# A nanobody against a YraN family protein

A tryptophan in a loop just beyond a helix is the most distinctive residue of this site on the target, a YraN family protein from Anthocerotibacteraceae. The site also takes in that helix, a stretch of strand and a second loop. Every structure here is predicted, and every verdict on binding comes from assessing those models rather than from measurement.

Target sequence: MTKLPAEQGQSAEVWLAEQLTQQGWQVLARRWHCRWGELDLVLLGEELVVFVEVKARRQVGIDGQGLLAITPAKQRKLIRTAGLFLASREELEQCACRFDVALVGIQEAGFYLHTYISGAFEVAY

Starting nanobody: EVQLVESGGGLVQAGESLRLSCAASGSIGRFDSMGWYRQPPGKQREGVAAIINGRTIEYAESVKGRFAISKANAKNTVYLQMNSLRPEDTAVYYCKVVAPFQTYWGQGTQVTVSS

Backbone model:
Amino acid sequence: MTKLPAEQGQSAEVWLAEQLTQQGWQVLARRWHCRWGELDLVLLGEELVVFVEVKARRQVGIDGQGLLAITPAKQRKLIRTAGLFLASREELEQCACRFDVALVGIQEAGFYLHTYISGAFEVAY
Amino acid sequence: EVQLVESGGGLVQAGESLRLSCAASGSIGRFDSMGWYRQPPGKQREGVAAIINGRTIEYAESVKGRFAISKANAKNTVYLQMNSLRPEDTAVYYCKVVAPFQTYWGQGTQVTVSS
């Protein structure tokens, strides 16, 4: 019997990456770090790079929507970090990018996707 | 593309019952969670009931014992049985379905409970 990711100590980011990969997207990075910060998940689709901020909670409740907010300061940090990631991968020069937010719940039975917001915020300019 | 269509709302007297339905159309595979939310007049949308991973059910405290959520897997339909309705249950009720890369919301159905 295959154990659930939470029972194996697997992170919410790894679990979510597996779910998204099953939808045909390629994982470019997990927990990518630089001096500006960290990117939880980076995915590649059809000429689109998606940066997914992963929020994981044991007690999400039905009303988890407030947990999906990303402060302007965090947004600026994510944008800066994403820029460095894109600059480090010349093959991505012509790709568009998008920032998504996923709220992942943690139950005894494992992880589940509570809410997914595509394009949670845009790069200001 | 996925569409969610709610039905079953209406005007009822306090103490009566209504059953809401949410039918999913389009190419929907597996859902991670399904649920009902409501927006009372002048208030923020709030959660009412959810089915998580097809088996775990959660309810808002204000509706426990009065409302029951269920689903018919063969019909891609989720239901909300609302019993012992109160004026405070007056709201637009929305269906929510979560899948990878997308959260879907229905158009909403009005439930009005008069005293």
């Amino acid at each position: 019997m295959t154990k659930l990711p939470a029972e194996q100590g697997q992170s919410a980011e790894v679990w979510l990456a597996e779910q998204l990969t099953q939808q045909g997207w390629q994982v470019l990075a997990r927990r990518w770090h630089c001096r500006w910060g960290e990117l939880d998940l980076v995915l590649l689709g059809e000429e689109l790079v998606v940066f997914v901020e992963v929020k994981a909670r044991r007690q999400v409740g039905i009303d988890g929507q407030g947990l999906l907010a990303i402060t302007p300061a965090k947004q600026r940090k994510l944008i800066r970090t994403a820029g460095l990631f894109l600059a480090s991968r010349e093959e991505l020069e012509q790709c568009a990018c998008r920032f998504d937010v996923a709220l992942v719940g943690i139950q005894e039975a494992g992880f589940y996707l509570h809410t997914y917001i595509s394009g949670a915020f845009e790069v200001a300019y | 593309e996925v569409q969610l269509v709610e039905s079953g709302g209406g005007l009822v007297q306090a103490g009566e019952s209504l059953r809401l339905s949410c039918a999913a159309s389009g190419s929907i595979g597996r859902f991670d969670s399904m649920g009902w939310y409501r927006q009372p007049p002048g208030k923020q949308r709030e959660g009412v009931a959810a089915i998580i991973n097809g088996r775990t059910i959660e309810y808002a405290e204000s509706v426990k014992g009065r409302f029951a959520i269920s689903k018919a897997n063969a019909k891609n339909t989720v239901y909300l049985q609302m019993n012992s309705l109160r004026p405070e249950d007056t709201a637009v009720y929305y269906c929510k379905v979560v899948a990878p890369f997308q959260t879907y919301w229905g158009q909403g159905t009005q439930v009005t409970v008069s005293s």

Numbering runs sequentially along each chain, without an antibody scheme. The tryptophan is target W25, and binder F101 in CDR3 lies against it and target L20, Q23, L43 and Y116. Binder K96, V98 and T103 follow the target strand from L113 to Y116, with CDR1 and CDR2 near Y112 and L113. Framework residues Y37 and G47 meet the target loop at I62 and D63.

Each trial mutates the binder and is compared with the parent sequence, the best design up to that point.

## CDR3 and CDR1 along the target strand

For the V98→Q/Q102→V variant, predicted affinity declines sharply. In the parent, V98 rests on target L113, H114 and T115, while Q102 only grazes target Y116 and S118. The variant cannot be placed reliably on the target. A longer, polar glutamine may fit poorly where valine sits, but the two CDR3 mutations cannot be separated.

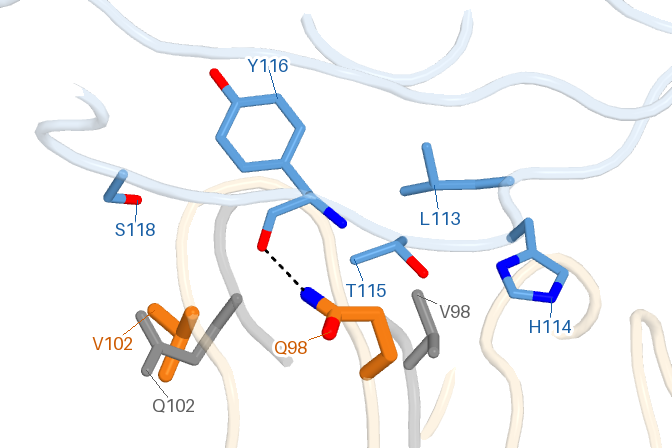
V98→Q/Q102→V beside target L113 to Y116 and S118, with old side chains gray, new ones orange and target residues blue. Throughout, dashed lines are the polar contacts of just the one model drawn; the text goes by what most predictions agree on, which may be fewer bonds.

Modelling suggests that S33→F/E58→D greatly enhances recognition of the target. Serine 33 in CDR1 hardly reaches target L113 and H114, whereas phenylalanine packs against Y112 and H114. In CDR2, the shorter D58 keeps the contact with target I62, and elsewhere binder F101 loses target Q23. An aromatic ring meeting other rings is a plausible source of the gain, though it is not tested alone. Both mutations enter the parent sequence.

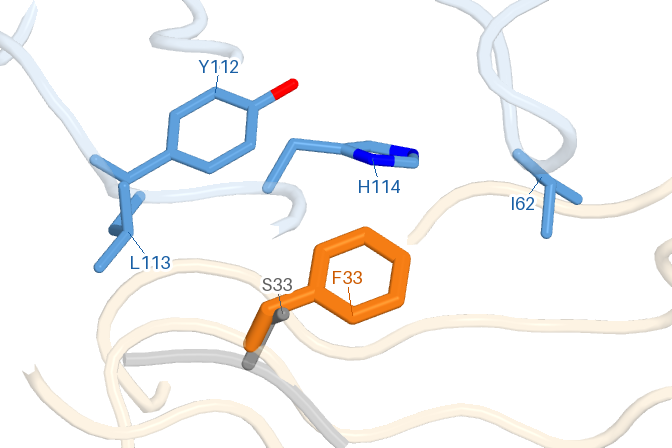
S33→F with target I62, Y112, L113 and H114.

## The target helix and the hollow at W25

In terms of binding, N53→W/F101→I is predicted to make the binder inferior to the parent. N53 in CDR2 brushes target Q107, F111 and Y112, and tryptophan finds no lasting contact in its place. I101 keeps target L20, W25 and Y116 but loses L43 and the backbone hydrogen bond to S118. Isoleucine may be too short to fill this hydrophobic hollow.

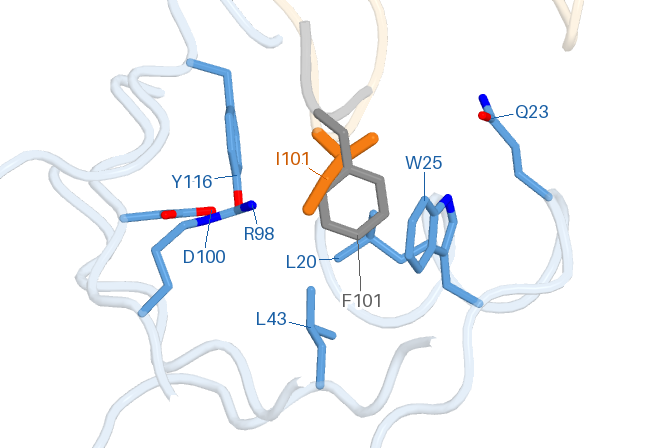
F101→I with target L20, Q23, W25, L43 and Y116.

In the T56→V/P100→G variant, the modelled hold on the target is essentially unchanged. Packing fades to a light touch both between CDR2 position 56 and target Q107 and between CDR3 position 100 and target Q23. Binder F101 trades target W25 and L43 for L16, Q19 and Q23, and V98 loses target H114. The new helix contacts may offset the losses. The parent stays.

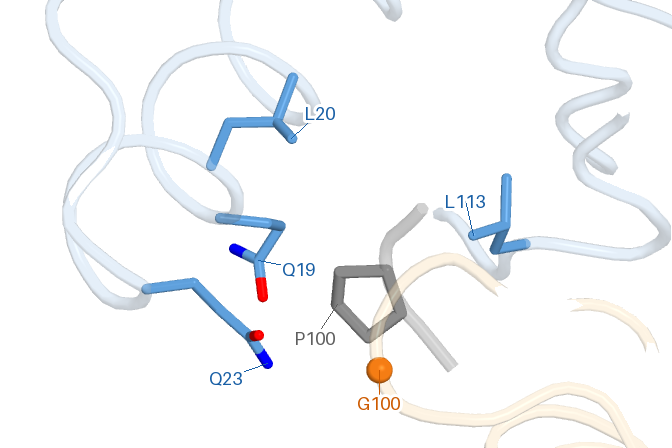
P100→G beside target Q19, L20, Q23 and L113.

With Y59→V/T103→S, binding is expected to stay level with the parent, which is retained. Position 59 in CDR2 only skims target I62 with either side chain. Like threonine, S103 hydrogen-bonds to the backbone of target Y116, and it adds a bond between the two backbones. Keeping the hydroxyl probably makes this an easy exchange.

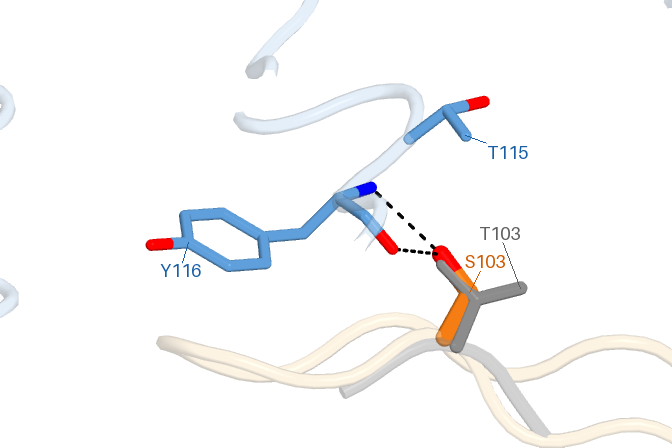
T103→S beside target T115 and Y116.

The D32→V/F101→Y mutations severely compromise predicted affinity. D32 in CDR1 has only glancing contact with target W15, Y112 and L113, while F101 sits among target L20, W25, L43 and Y116. The variant has no dependable bound structure. Tyrosine's hydroxyl may be hard to accommodate in those hydrophobic surroundings, although V32 could contribute.

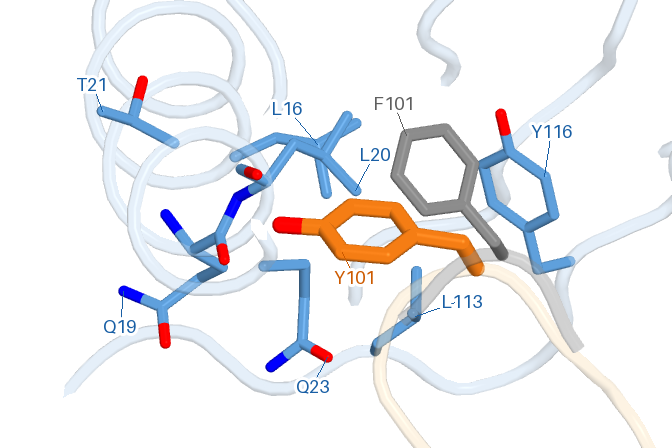
F101→Y, overlaid on the parent's pose, with target L16, Q19, L20, Q23 and Y116.

For the D58→G/P100→I variant, computed affinity declines. Glycine gives up most of the contact that D58 makes with target I62, while I100 keeps target Q23 and adds L20. The extra helix contact brings no net benefit, perhaps because packing on I62 is lost or because glycine loosens CDR2.

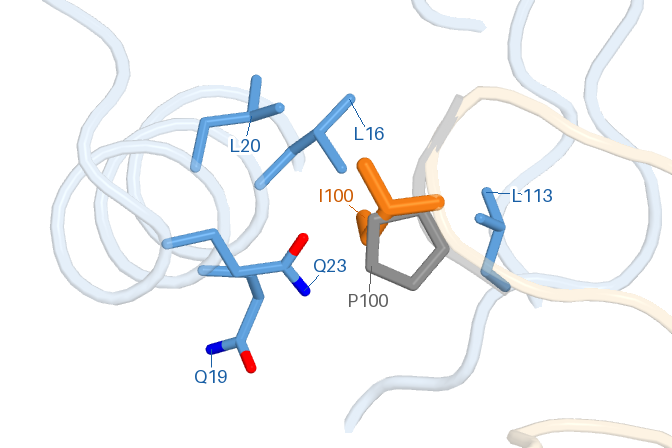
P100→I against target L16, Q19, L20 and Q23.

## Around target Y112 and the I62 loop

Modelling suggests that D32→N/N53→V hinders recognition of the target. N32 keeps only a faint touch on target L113, and V53 loses the asparagine's light contacts with target Q107, F111 and Y112. Such marginal contacts explain little. Still, both hydrophobic replacements of N53 appear in poorer variants, so a small polar side chain may suit it.

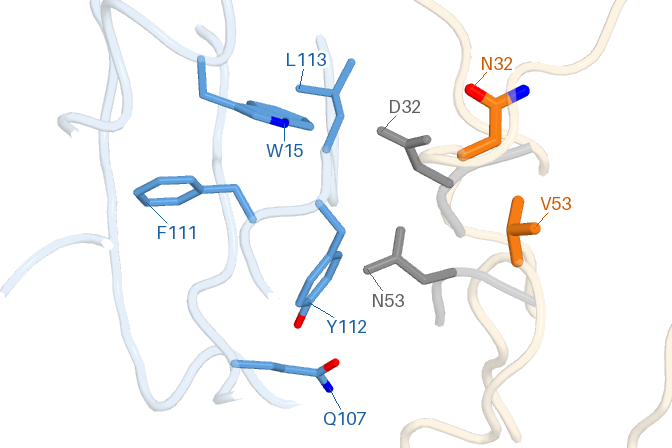
D32→N/N53→V with target W15, Q107, F111, Y112 and L113.

As a binder, F33→L/T103→V is predicted to be far inferior to the parent, and no convincing complex emerges. Leucine removes the ring that lies against target Y112 and H114. Valine resembles threonine in shape but lacks the hydroxyl that can bond to the backbone of target Y116. Either loss could be responsible.

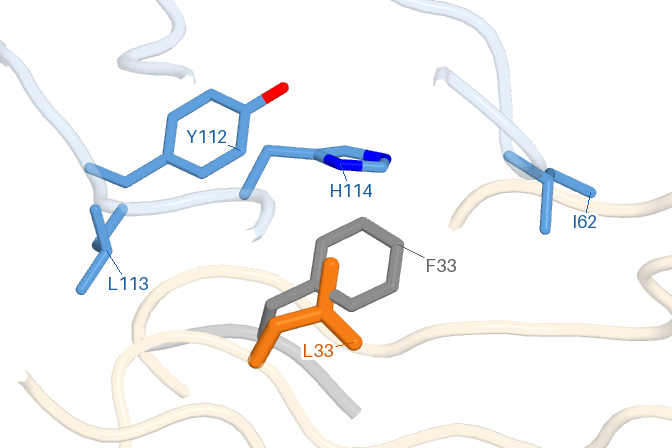
F33→L with target I62, Y112, L113 and H114.

In the I52→V/P100→N variant, the computed grip on the target is about the same, and the parent is kept. V52 in CDR2 retains target Y112 but no longer reaches Q107, and N100 loses proline's contact with target Q23. Binder F101 again gains target L16, Q19 and Q23 while leaving W25, and V98 loses target H114 and T115. CDR3 seems able to settle another way when the proline is replaced.

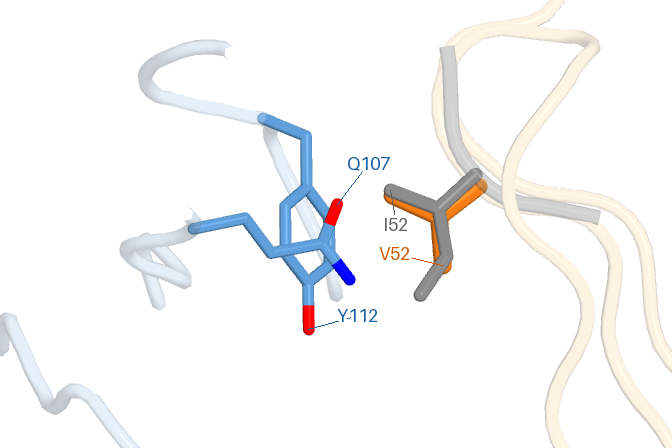
I52→V beside target Q107 and Y112.

With D58→V/K96→N, binding is expected to fall far below that of the parent. D58 packs against target I62, and K96 in CDR3 hydrogen-bonds to target T115 and the backbone of H114. The model offers no trustworthy placement for the variant. Asparagine is probably too short to replace lysine's bonds, but V58 may share the blame.

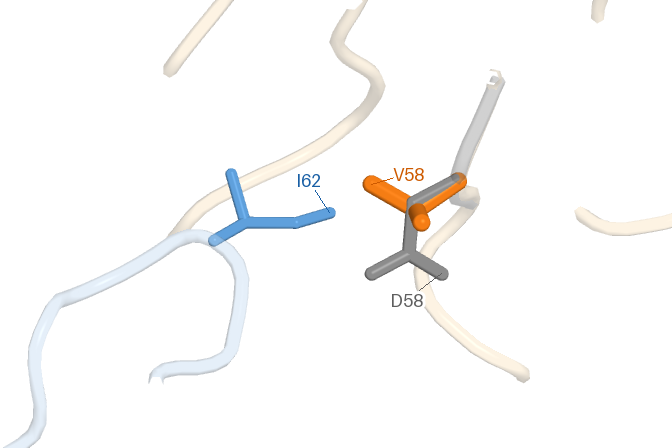
D58→V, overlaid on the parent's pose, beside target I62.

The D32→G/I57→L mutations boost predicted affinity, and both join the parent sequence. G32 only brushes target Y112, and position 57 in CDR2 has no persistent target contact before or after. The contacts do not explain the gain. Glycine may let CDR1 adopt a shape that aspartate, asparagine and valine disfavor, or leucine may help CDR2 indirectly.

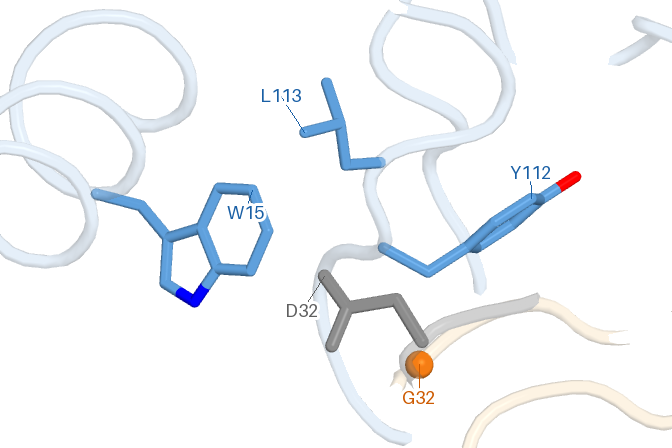
D32→G near target W15, Y112 and L113.

## Across the site, from W25 to Q107

For the F33→N/F101→L variant, predicted affinity drops steeply. N33 exchanges ring packing on target Y112 and H114 for a hydrogen bond to the H114 backbone, which binder K96 now loses. L101, like isoleucine earlier, keeps target L20, W25 and Y116 but misses L43 and the bond to S118. Binder P100 gains target L113, yet this apparently cannot make up for removing both rings.

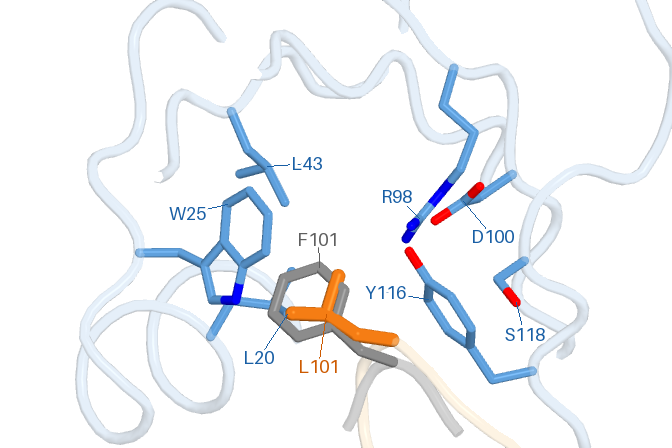
F101→L with target L20, W25, L43, Y116 and S118.

Modelling suggests that V98→T/F101→Y strongly hinders recognition of the target. T98 preserves valine's packing on target L113, H114 and T115 and adds a hydrogen bond to the H114 backbone. Y101 loses the whole hollow and the bond to target S118, resting on target Q23 instead. Tyrosine is the likelier cause, since both variants carrying it fare very poorly.

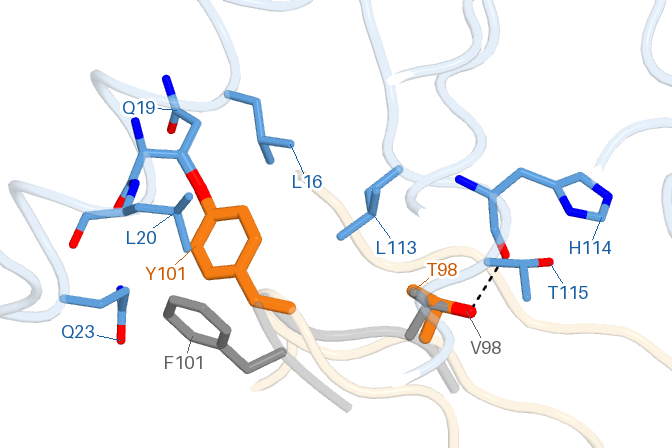
V98→T/F101→Y with target L16, Q19, L20, Q23 and L113 to T115.

For target binding, T56→V/V98→R is predicted to leave the binder far behind the parent. The parent's T56 packs on target Q107 and its V98 on target L113 to T115, but the variant's position on the target is unresolved. T56→V was tolerated earlier in another combination, which points to arginine. Like glutamine, it may be too long and polar for this spot on the strand.

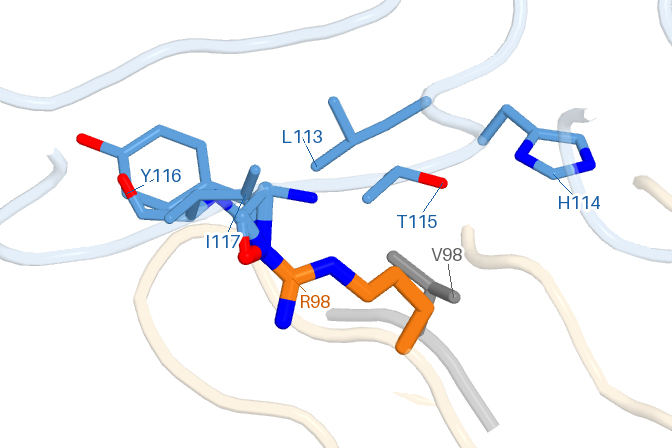
V98→R against the target strand from L113 to I117.

In the P100→A/F101→R variant, the modelled hold on the target is much weaker. A100 keeps target Q23 but loses Q19, which proline touches in the current parent. R101 still meets target L20 and W25 but gives up L43, Y116 and the bond to S118. Since position 100 has tolerated glycine and asparagine, a charge in the hydrophobic hollow is the more probable problem.

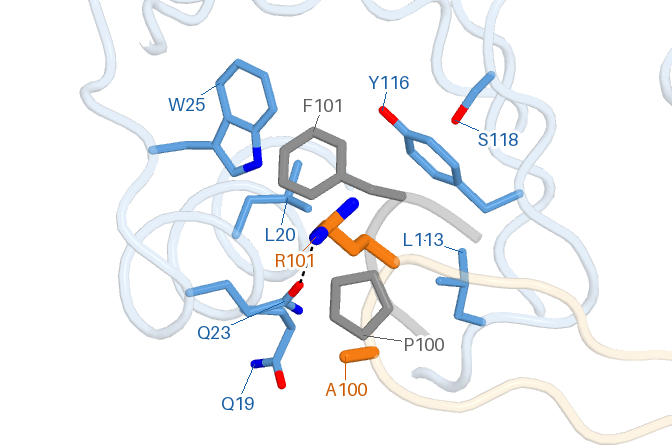
P100→A/F101→R with target Q19, L20, Q23, W25, Y116 and S118.

With I52→P/T56→Y, binding is expected to decrease relative to the parent. P52 keeps target Y112 and Y56 moves onto target A109, so both CDR2 positions abandon Q107. Each has eased off Q107 separately without a net cost. Losing both contacts may matter more, or proline may distort the loop.

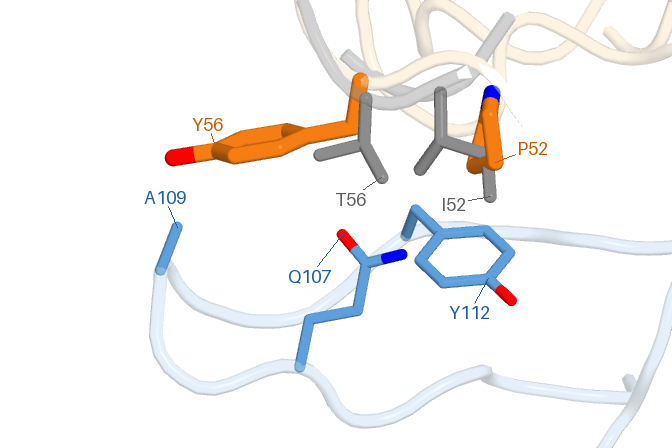
I52→P/T56→Y with target Q107, A109 and Y112.

## What the target wants from a binder

The best design overall carries D32→G/S33→F/I57→L/E58→D. It is predicted to bind far better than the starting nanobody, with a confidently modelled interface.

Its sequence: EVQLVESGGGLVQAGESLRLSCAASGSIGRFGFMGWYRQPPGKQREGVAAIINGRTLDYAESVKGRFAISKANAKNTVYLQMNSLRPEDTAVYYCKVVAPFQTYWGQGTQVTVSS

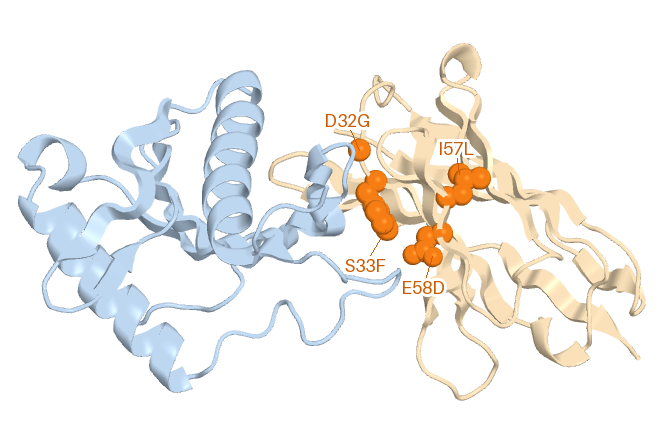
The whole final complex, with the target pale blue, the binder pale orange and side chains that differ from the start as orange spheres.

Every trial changes two positions, so preferences for single residues remain inferences. The predictions favor phenylalanine at binder position 101, in the hollow formed by target L20, W25, L43 and Y116, and at position 33, against target Y112 and H114. Along the target strand they favor a compact valine at binder 98, a lysine at 96 reaching target H114 and T115, and threonine or serine at 103 for the Y116 backbone.

In CDR2, the favored design has I52 and T56 against target Q107, N53 bonded to the backbone of target F111, and A50 and D58 on target I62. Framework Y37 and G47 also hold the I62 loop but are never varied. Binder G32 and L57 are favored as a pair, while positions 59 and 100 appear to allow some latitude.

The predictions argue against aliphatic, hydroxyl-bearing or charged replacements for binder F101, against removing the ring at 33, and against long polar side chains at 98. Shortening K96, removing the hydroxyl at 103 and making 53 hydrophobic also look risky. In these models, an added hydrogen bond does not rescue a design that gives up its aromatic packing.